The target is a UPF0033 domain-containing protein from Gammaproteobacteria.

Its sequence, which may cover just one domain, is: MSDAVLRPEACDAELDASGLNCPLPLLKAKMELNRLASGAVLKVISTDAGSQRDFRTFARLAGHELLHEEVEAGIYRYWLRKA

The starting design, an 81-residue minibinder, is: SLSKEEELRALKEEMMDMIRILREHFEEMVESGMSRKRRLRLAKEYVDFLEEFIKEAKEEGVDVKELEKMLEEFKEEIENQ

Backbone model:
């Protein structure tokens, strides 16, 4: 049961921020989240290593839930549930 | 939920914050000694991002005059640095 939340299978929106430099992935994600309803899940794709700290900090301060994050070969993925 | 007018005002204020953040990032590139060629390349990314969002905000009904003025000031800073 708990393993099912380690990698959400569905999201309500997806944002491809690959190729963008810091802080653009975070800024695009903030704008996309503002357009979503509370409880919606946004998946973000980034290739900027600094985004990992940015998204962890953002989720904590804004009160969004970072459901899962992963990194593979320089590709960073984040699943954020809008508070 | 917020009224439409309140939503547009909140969007405008958030975009003003985004411009300030990107200006600060550019100023840090200058202060750190990043080459002009490299910082202009990154700054073009920032300007393109802002122009796209301002266009979208205008289509949604945001009064973008102040945002456009802030963007022009940023472009001038980029040219002068």
């Amino acid at each position: 049961m708990s393993d099912a939340v380690l990698r959400p299978e569905a999201c309500d929106a997806e944002l491809d921020a690959s190729g963008l430099n810091c802080p653009l992935p975070l800024l695009k994600a903030k704008m996309e989240l503002n357009r979503l309803a509370s409880g919606a899940v946004l998946k973000v794709i980034s290739t900027d290593a600094g985004s990992q700290r940015d998204f962890r900090t953002f989720a904590r301060l804004a009160g969004h839930e970072l459901l899962h994050e992963e990194v593979e070969a320089g590709i960073y993925r984040y699943w954020l549930r809008k508070a | 939920s917020l009224s439409k007018e309140e939503e547009l005002r909140a969007l405008k204020e958030e975009m003003m914050d985004m411009i300030r953040i990107l200006r600060e990032h550019f100023e840090e590139m200058v202060e750190s000694g990043m080459s002009r060629k490299r910082r202009l390349r990154l700054a073009k990314e920032y300007v393109d991002f802002l122009e796209e969002f301002i266009k979208e905000a205008k289509e949604e009904g945001v009064d973008v005059k102040e945002l456009e003025k802030m963007l022009e000031e940023f472009k001038e800073e980029i040219e002068n640095q």

All structures and binding outcomes here are computed predictions, with no experiment behind them.

What is modeled first is Phe49Asp, and it appears to impair binding to the target. In the starting design, Phe49 on the binder's second helix rests against the target's Leu24, Leu27 and Lys28. With aspartate there, no reliable bound arrangement emerges, probably because a short, charged side chain is a poor partner for leucines. The starting design remains the parent, meaning the best design so far, on which each new variant is built.

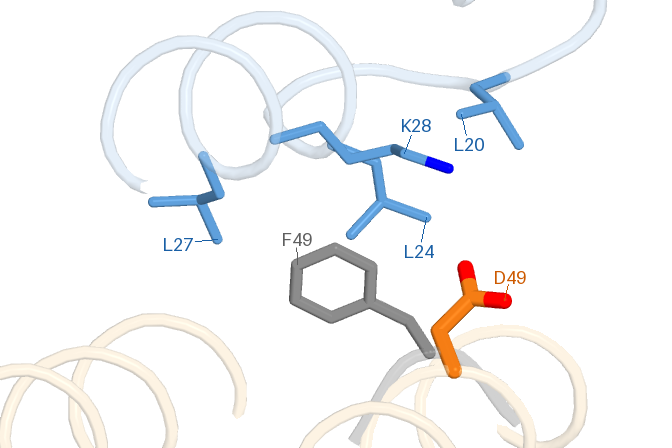
Phe49Asp is laid onto the parent's pose, with the old side chain gray, the new one orange, and target Leu20, Leu24, Leu27 and Lys28 blue. Dashes in these pictures mark polar contacts in a single prediction; a bond that most other predictions lack is treated as absent in the text.

For the binder carrying Phe49Leu, predicted association with the target is disfavored relative to the parent. Leucine keeps the position hydrophobic, yet the binder cannot be placed on the target with confidence. So greasiness alone seems insufficient, and the patch formed by the target's Leu24, Leu27 and Lys28 may need the reach and broad face of the ring.

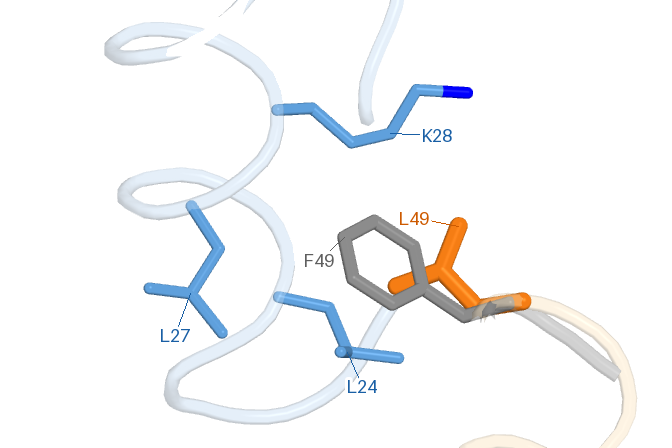
Phe49Leu is overlaid on the parent's pose beside target Leu24, Leu27 and Lys28.

Should Tyr46Met be adopted, the target is expected to be held more weakly. Tyr46, also on the binder's second helix, hydrogen-bonds to the backbone of target Cys22 while lying against Pro23 and Leu24. Methionine has neither the hydroxyl nor the ring, which may be why this variant has no convincing docked position.

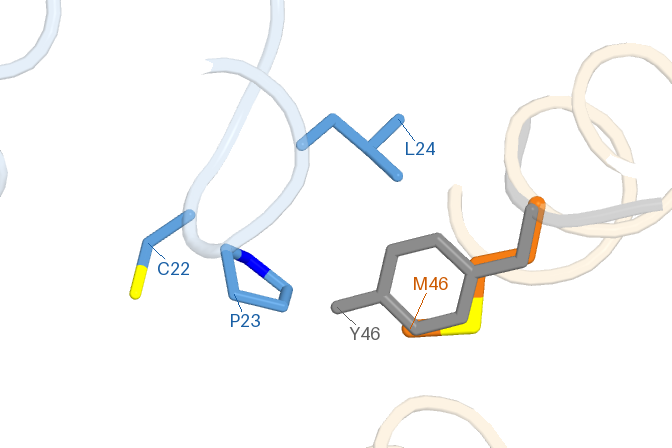
Tyr46Met is superimposed on the parent's pose near target Cys22, Pro23 and Leu24.

The Ile21Phe swap is roughly neutral with respect to predicted affinity. Ile21, on the binder's first helix, only grazes the target's Pro23 and Leu27. With phenylalanine, the binder docks differently, and the ring meets target Ala62 instead. We are therefore comparing different binding arrangements, and since the new one offers no clear advantage, the parent stays.

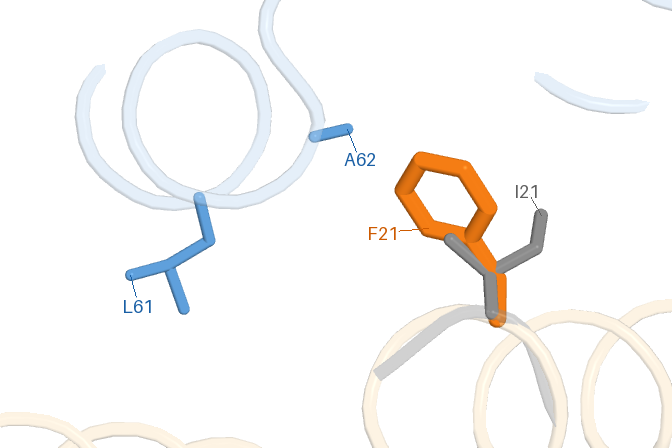
Ile21Phe is shown with target Leu61 and Ala62, the parent binder laid onto the new pose.

Basically, Leu42Lys/Phe53Tyr pushes predicted binding downward. On the parent's second helix, Leu42 leans on target Asn21, and Phe53 on target Met31. The variant adds a charge at the first site and a hydroxyl at the second, and its placement becomes uncertain. Either swap could disturb the packing, and we cannot separate their effects.

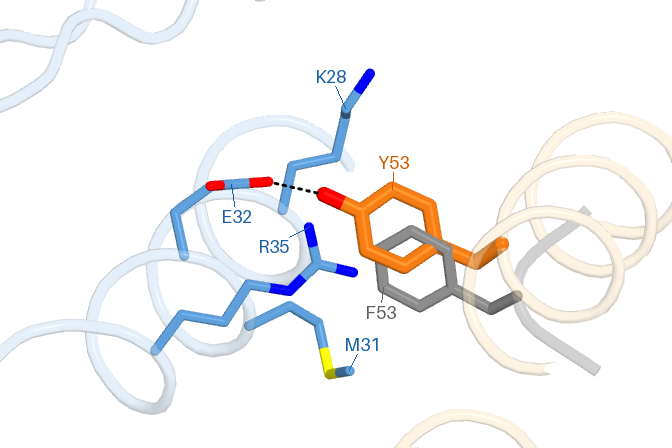
Phe53Tyr appears with target Lys28, Met31, Glu32 and Arg35.

The swap modeled next is Phe49Ile, and it appears to weaken binding. No dependable complex is predicted. Isoleucine is hydrophobic, but it branches close to the backbone and probably cannot cover the target's Leu24, Leu27 and Lys28 as phenylalanine does. That agrees with what we saw for leucine.

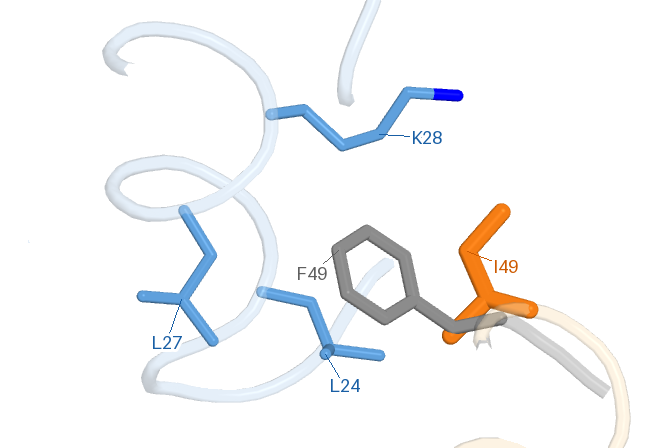
Phe49Ile is laid onto the parent's pose next to target Leu24, Leu27 and Lys28.

For the binder carrying Glu45Val/Glu60Gln, computed association is less favorable than for the parent. Both positions lie on the binder's second helix, where Glu45 hydrogen-bonds to target Asn21 and Glu60 just brushes target Arg35. Valine's side chain cannot make that hydrogen bond, and glutamine removes a negative charge near the arginine. Either loss might explain why the docking becomes unreliable.

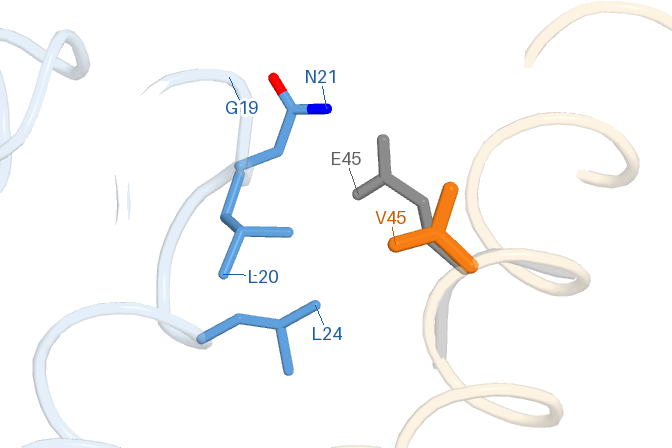
Glu45Val is overlaid on the parent's pose with target Gly19, Leu20, Asn21 and Leu24.

Should the binder take on Glu45Lys, its modeled hold on the target will be weaker. Glutamate can accept a hydrogen bond from target Asn21, whereas the lysine side chain can only donate, and it also reverses the charge. The variant finds no well-defined place on the target, which suggests that an acceptor is useful at binder position 45.

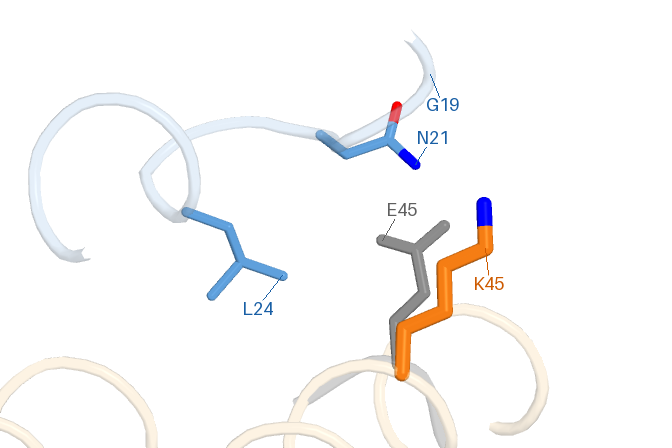
Glu45Lys is superimposed on the parent's pose beside target Gly19, Asn21 and Leu24.

The Glu60Ser swap reduces predicted affinity for the target. The bound arrangement becomes doubtful, although the binder's Glu60 makes only glancing contact with target Arg35. Longer-range attraction between their charges may matter, but the contacts alone do not explain this result.

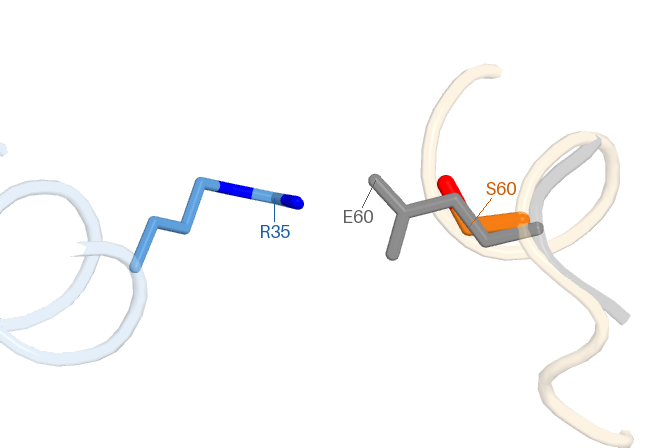
Glu60Ser is laid onto the parent's pose near target Arg35.

Basically, Phe53Gln pushes computed binding upward. The binder's Phe53 sits against target Met31, whereas glutamine hardly reaches it. Elsewhere, binder Glu45 now packs against target Asn21, and binder Glu14 loses its packing with Met31. A polar side chain may be more comfortable at position 53, or may let the helices settle differently, but the contacts give no clear reason for the gain. This variant becomes the parent.

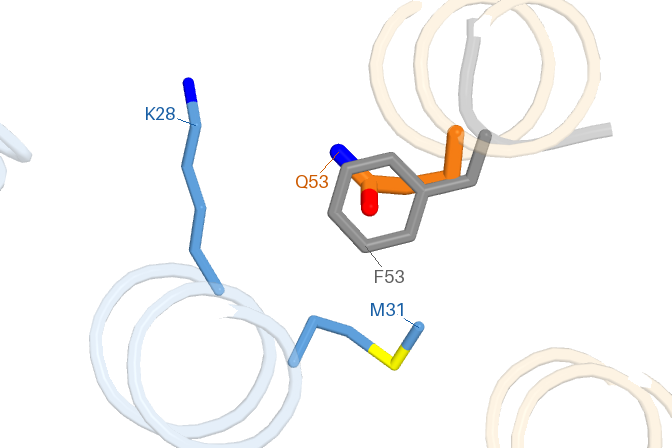
Phe53Gln is shown with target Lys28 and Met31.

What is modeled in this case is Leu22Gln, and it appears to impair binding severely. From the binder's first helix, Leu22 nestles among the target's Pro23, Leu24 and Leu27. Glutamine would bring an amide into that nonpolar patch, where it probably gives up water without finding hydrogen-bond partners. No credible complex results.

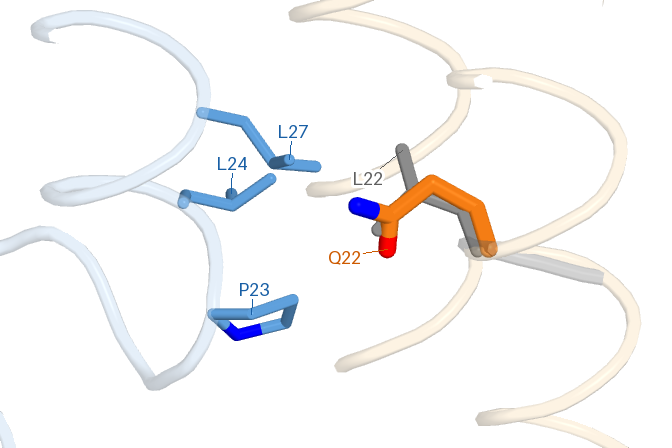
Leu22Gln is overlaid on the parent's pose with target Pro23, Leu24 and Leu27.

For the binder carrying Glu14Leu/Phe49Tyr, predicted association is strongly disfavored relative to the parent. Glu14, on the binder's first helix, lies along target Lys30 and forms a salt bridge with it, which leucine cannot do. Tyrosine keeps the ring at position 49 but adds a hydroxyl near the target's Leu24, Leu27 and Lys28. The binder's placement is now unresolved, and either swap, or both, could be responsible.

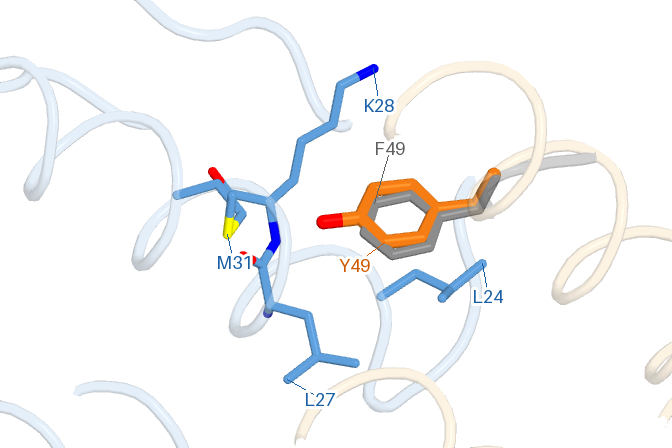
Phe49Tyr is superimposed on the parent's pose near target Leu24, Leu27, Lys28 and Met31.

Should Ile21Tyr be adopted, the target is predicted to be held about as tightly as before. In the current parent, Ile21 contacts target Leu27, and tyrosine extends that contact to Pro23. The added packing brings no evident benefit, so isoleucine stays. Taken with the phenylalanine result, this suggests that binder position 21 tolerates a ring without needing one.

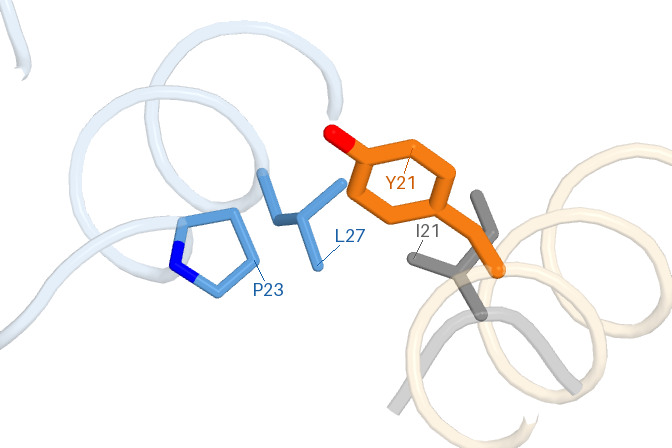
Ile21Tyr appears beside target Pro23 and Leu27.

The double swap Glu14Leu/Glu45Ile sharply reduces modeled affinity. The binder gives up both the carboxylate that pairs with target Lys30 and the one that hydrogen-bonds to target Asn21, and it no longer docks convincingly. Hydrophobic side chains seem ill suited to these polar partners. Both variants containing Glu14Leu fare very poorly, but neither isolates that swap.

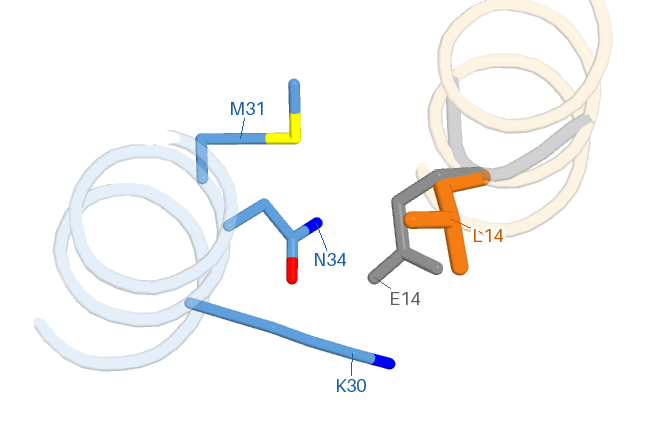
Glu14Leu is laid onto the parent's pose with target Lys30, Met31 and Asn34.

Put simply, Leu42Ile pushes predicted binding upward. Isoleucine rests against target Asn21, just as leucine does. The differences appear elsewhere: binder Glu56 gains a salt bridge with target Arg35, while binder Glu45 stops packing against Asn21 but still hydrogen-bonds to it. Perhaps the altered branching shifts how the second helix sits, helping a charge pair form farther along. The swap joins Phe53Gln in the parent.

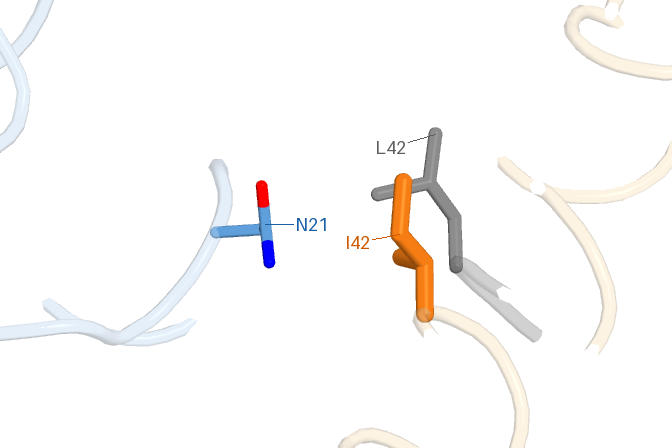
Leu42Ile is shown next to target Asn21.

Here the modeled variant is Met15Ile/Glu45Gln, and it appears to enhance binding. Position 15, on the binder's first helix, makes no consistent target contact with either side chain. At position 45, glutamate hydrogen-bonds to target Asn21, including its backbone, whereas glutamine bonds to the backbones of Gly19 and Asn21 and lies against Leu20. An amide can both donate and accept hydrogen bonds, which plausibly suits this target loop. Still, Ile15 could contribute indirectly, so the credit belongs to the pair, and both are carried forward.

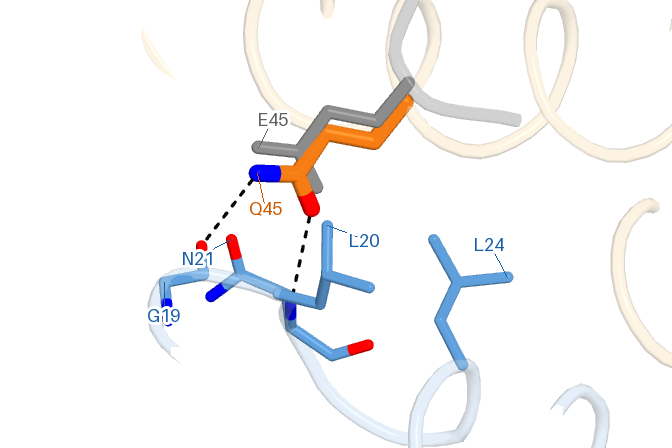
Glu45Gln appears with target Gly19, Leu20, Asn21 and Leu24.

For the binder carrying Tyr46Met on this updated background, predicted association is disfavored relative to the parent. This time there is a complex to inspect. Methionine only skims target Leu24, losing tyrosine's packing with Pro23 and Leu24 and its hydrogen bond to the Cys22 backbone. The binder's His25 now touches Cys22 and bonds to its backbone, but that apparently does not make up the loss. Tyr46 stays.

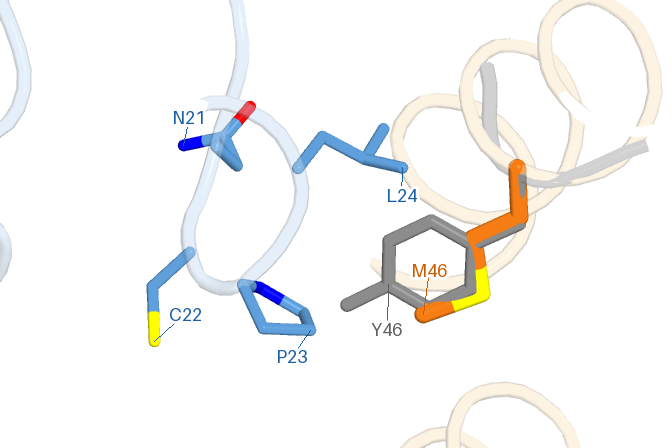
Tyr46Met is shown with target Asn21, Cys22, Pro23 and Leu24.

The best design overall carries Met15Ile/Leu42Ile/Glu45Gln/Phe53Gln. It is predicted to bind far better than the starting design, and its interface is modeled with confidence.

Its sequence is: SLSKEEELRALKEEIMDMIRILREHFEEMVESGMSRKRRLRIAKQYVDFLEEQIKEAKEEGVDVKELEKMLEEFKEEIENQ

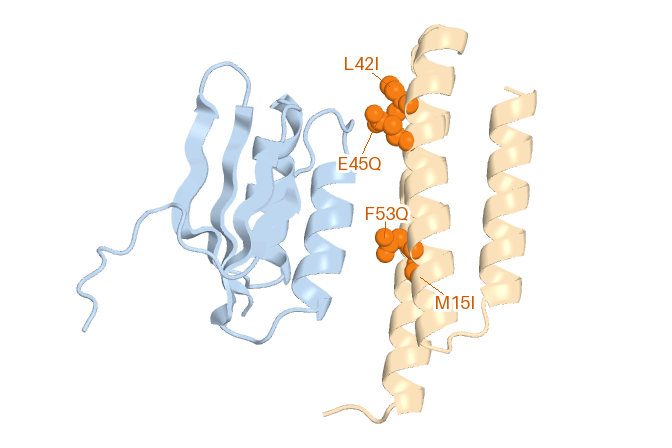
The whole final complex shows the target in pale blue and the binder in pale orange, with side chains that differ from the start as orange spheres.

So what does this target want from a binder? The predictions favor hydrophobic cover over the target's Pro23, Leu24, Leu27 and Met31, supplied mainly by binder Met18, Leu22, Tyr46 and Phe49, with His25 also against the proline. Position 22 does far better with leucine than with glutamine. Position 49 prefers phenylalanine to aspartate, leucine or isoleucine, and position 46 prefers tyrosine, with its ring and hydroxyl, to methionine.

Along the target loop from Gly19 to Asn21, the predictions favor isoleucine at binder position 42 and a hydrogen-bonding glutamine at 45, the latter tested only alongside Ile15. Around the hydrophobic patch, acidic side chains meet the target's positive charges: binder Glu14 pairs with Lys30, Glu52 with Lys28, and Glu56 with Arg35. Glu60 is also worth keeping, and glutamine is favored over phenylalanine at binder position 53.

The predictions argue against putting polar side chains at binder positions 22 or 49, removing the rings at 46 or 49, and placing lysine at 45. Hydrophobic replacements at 14 and 45 look unfavorable too, though that evidence comes from paired swaps. Extra bulk at binder position 21 gains nothing, so a side chain's fit to its partners appears to count for more than how much of the target it touches.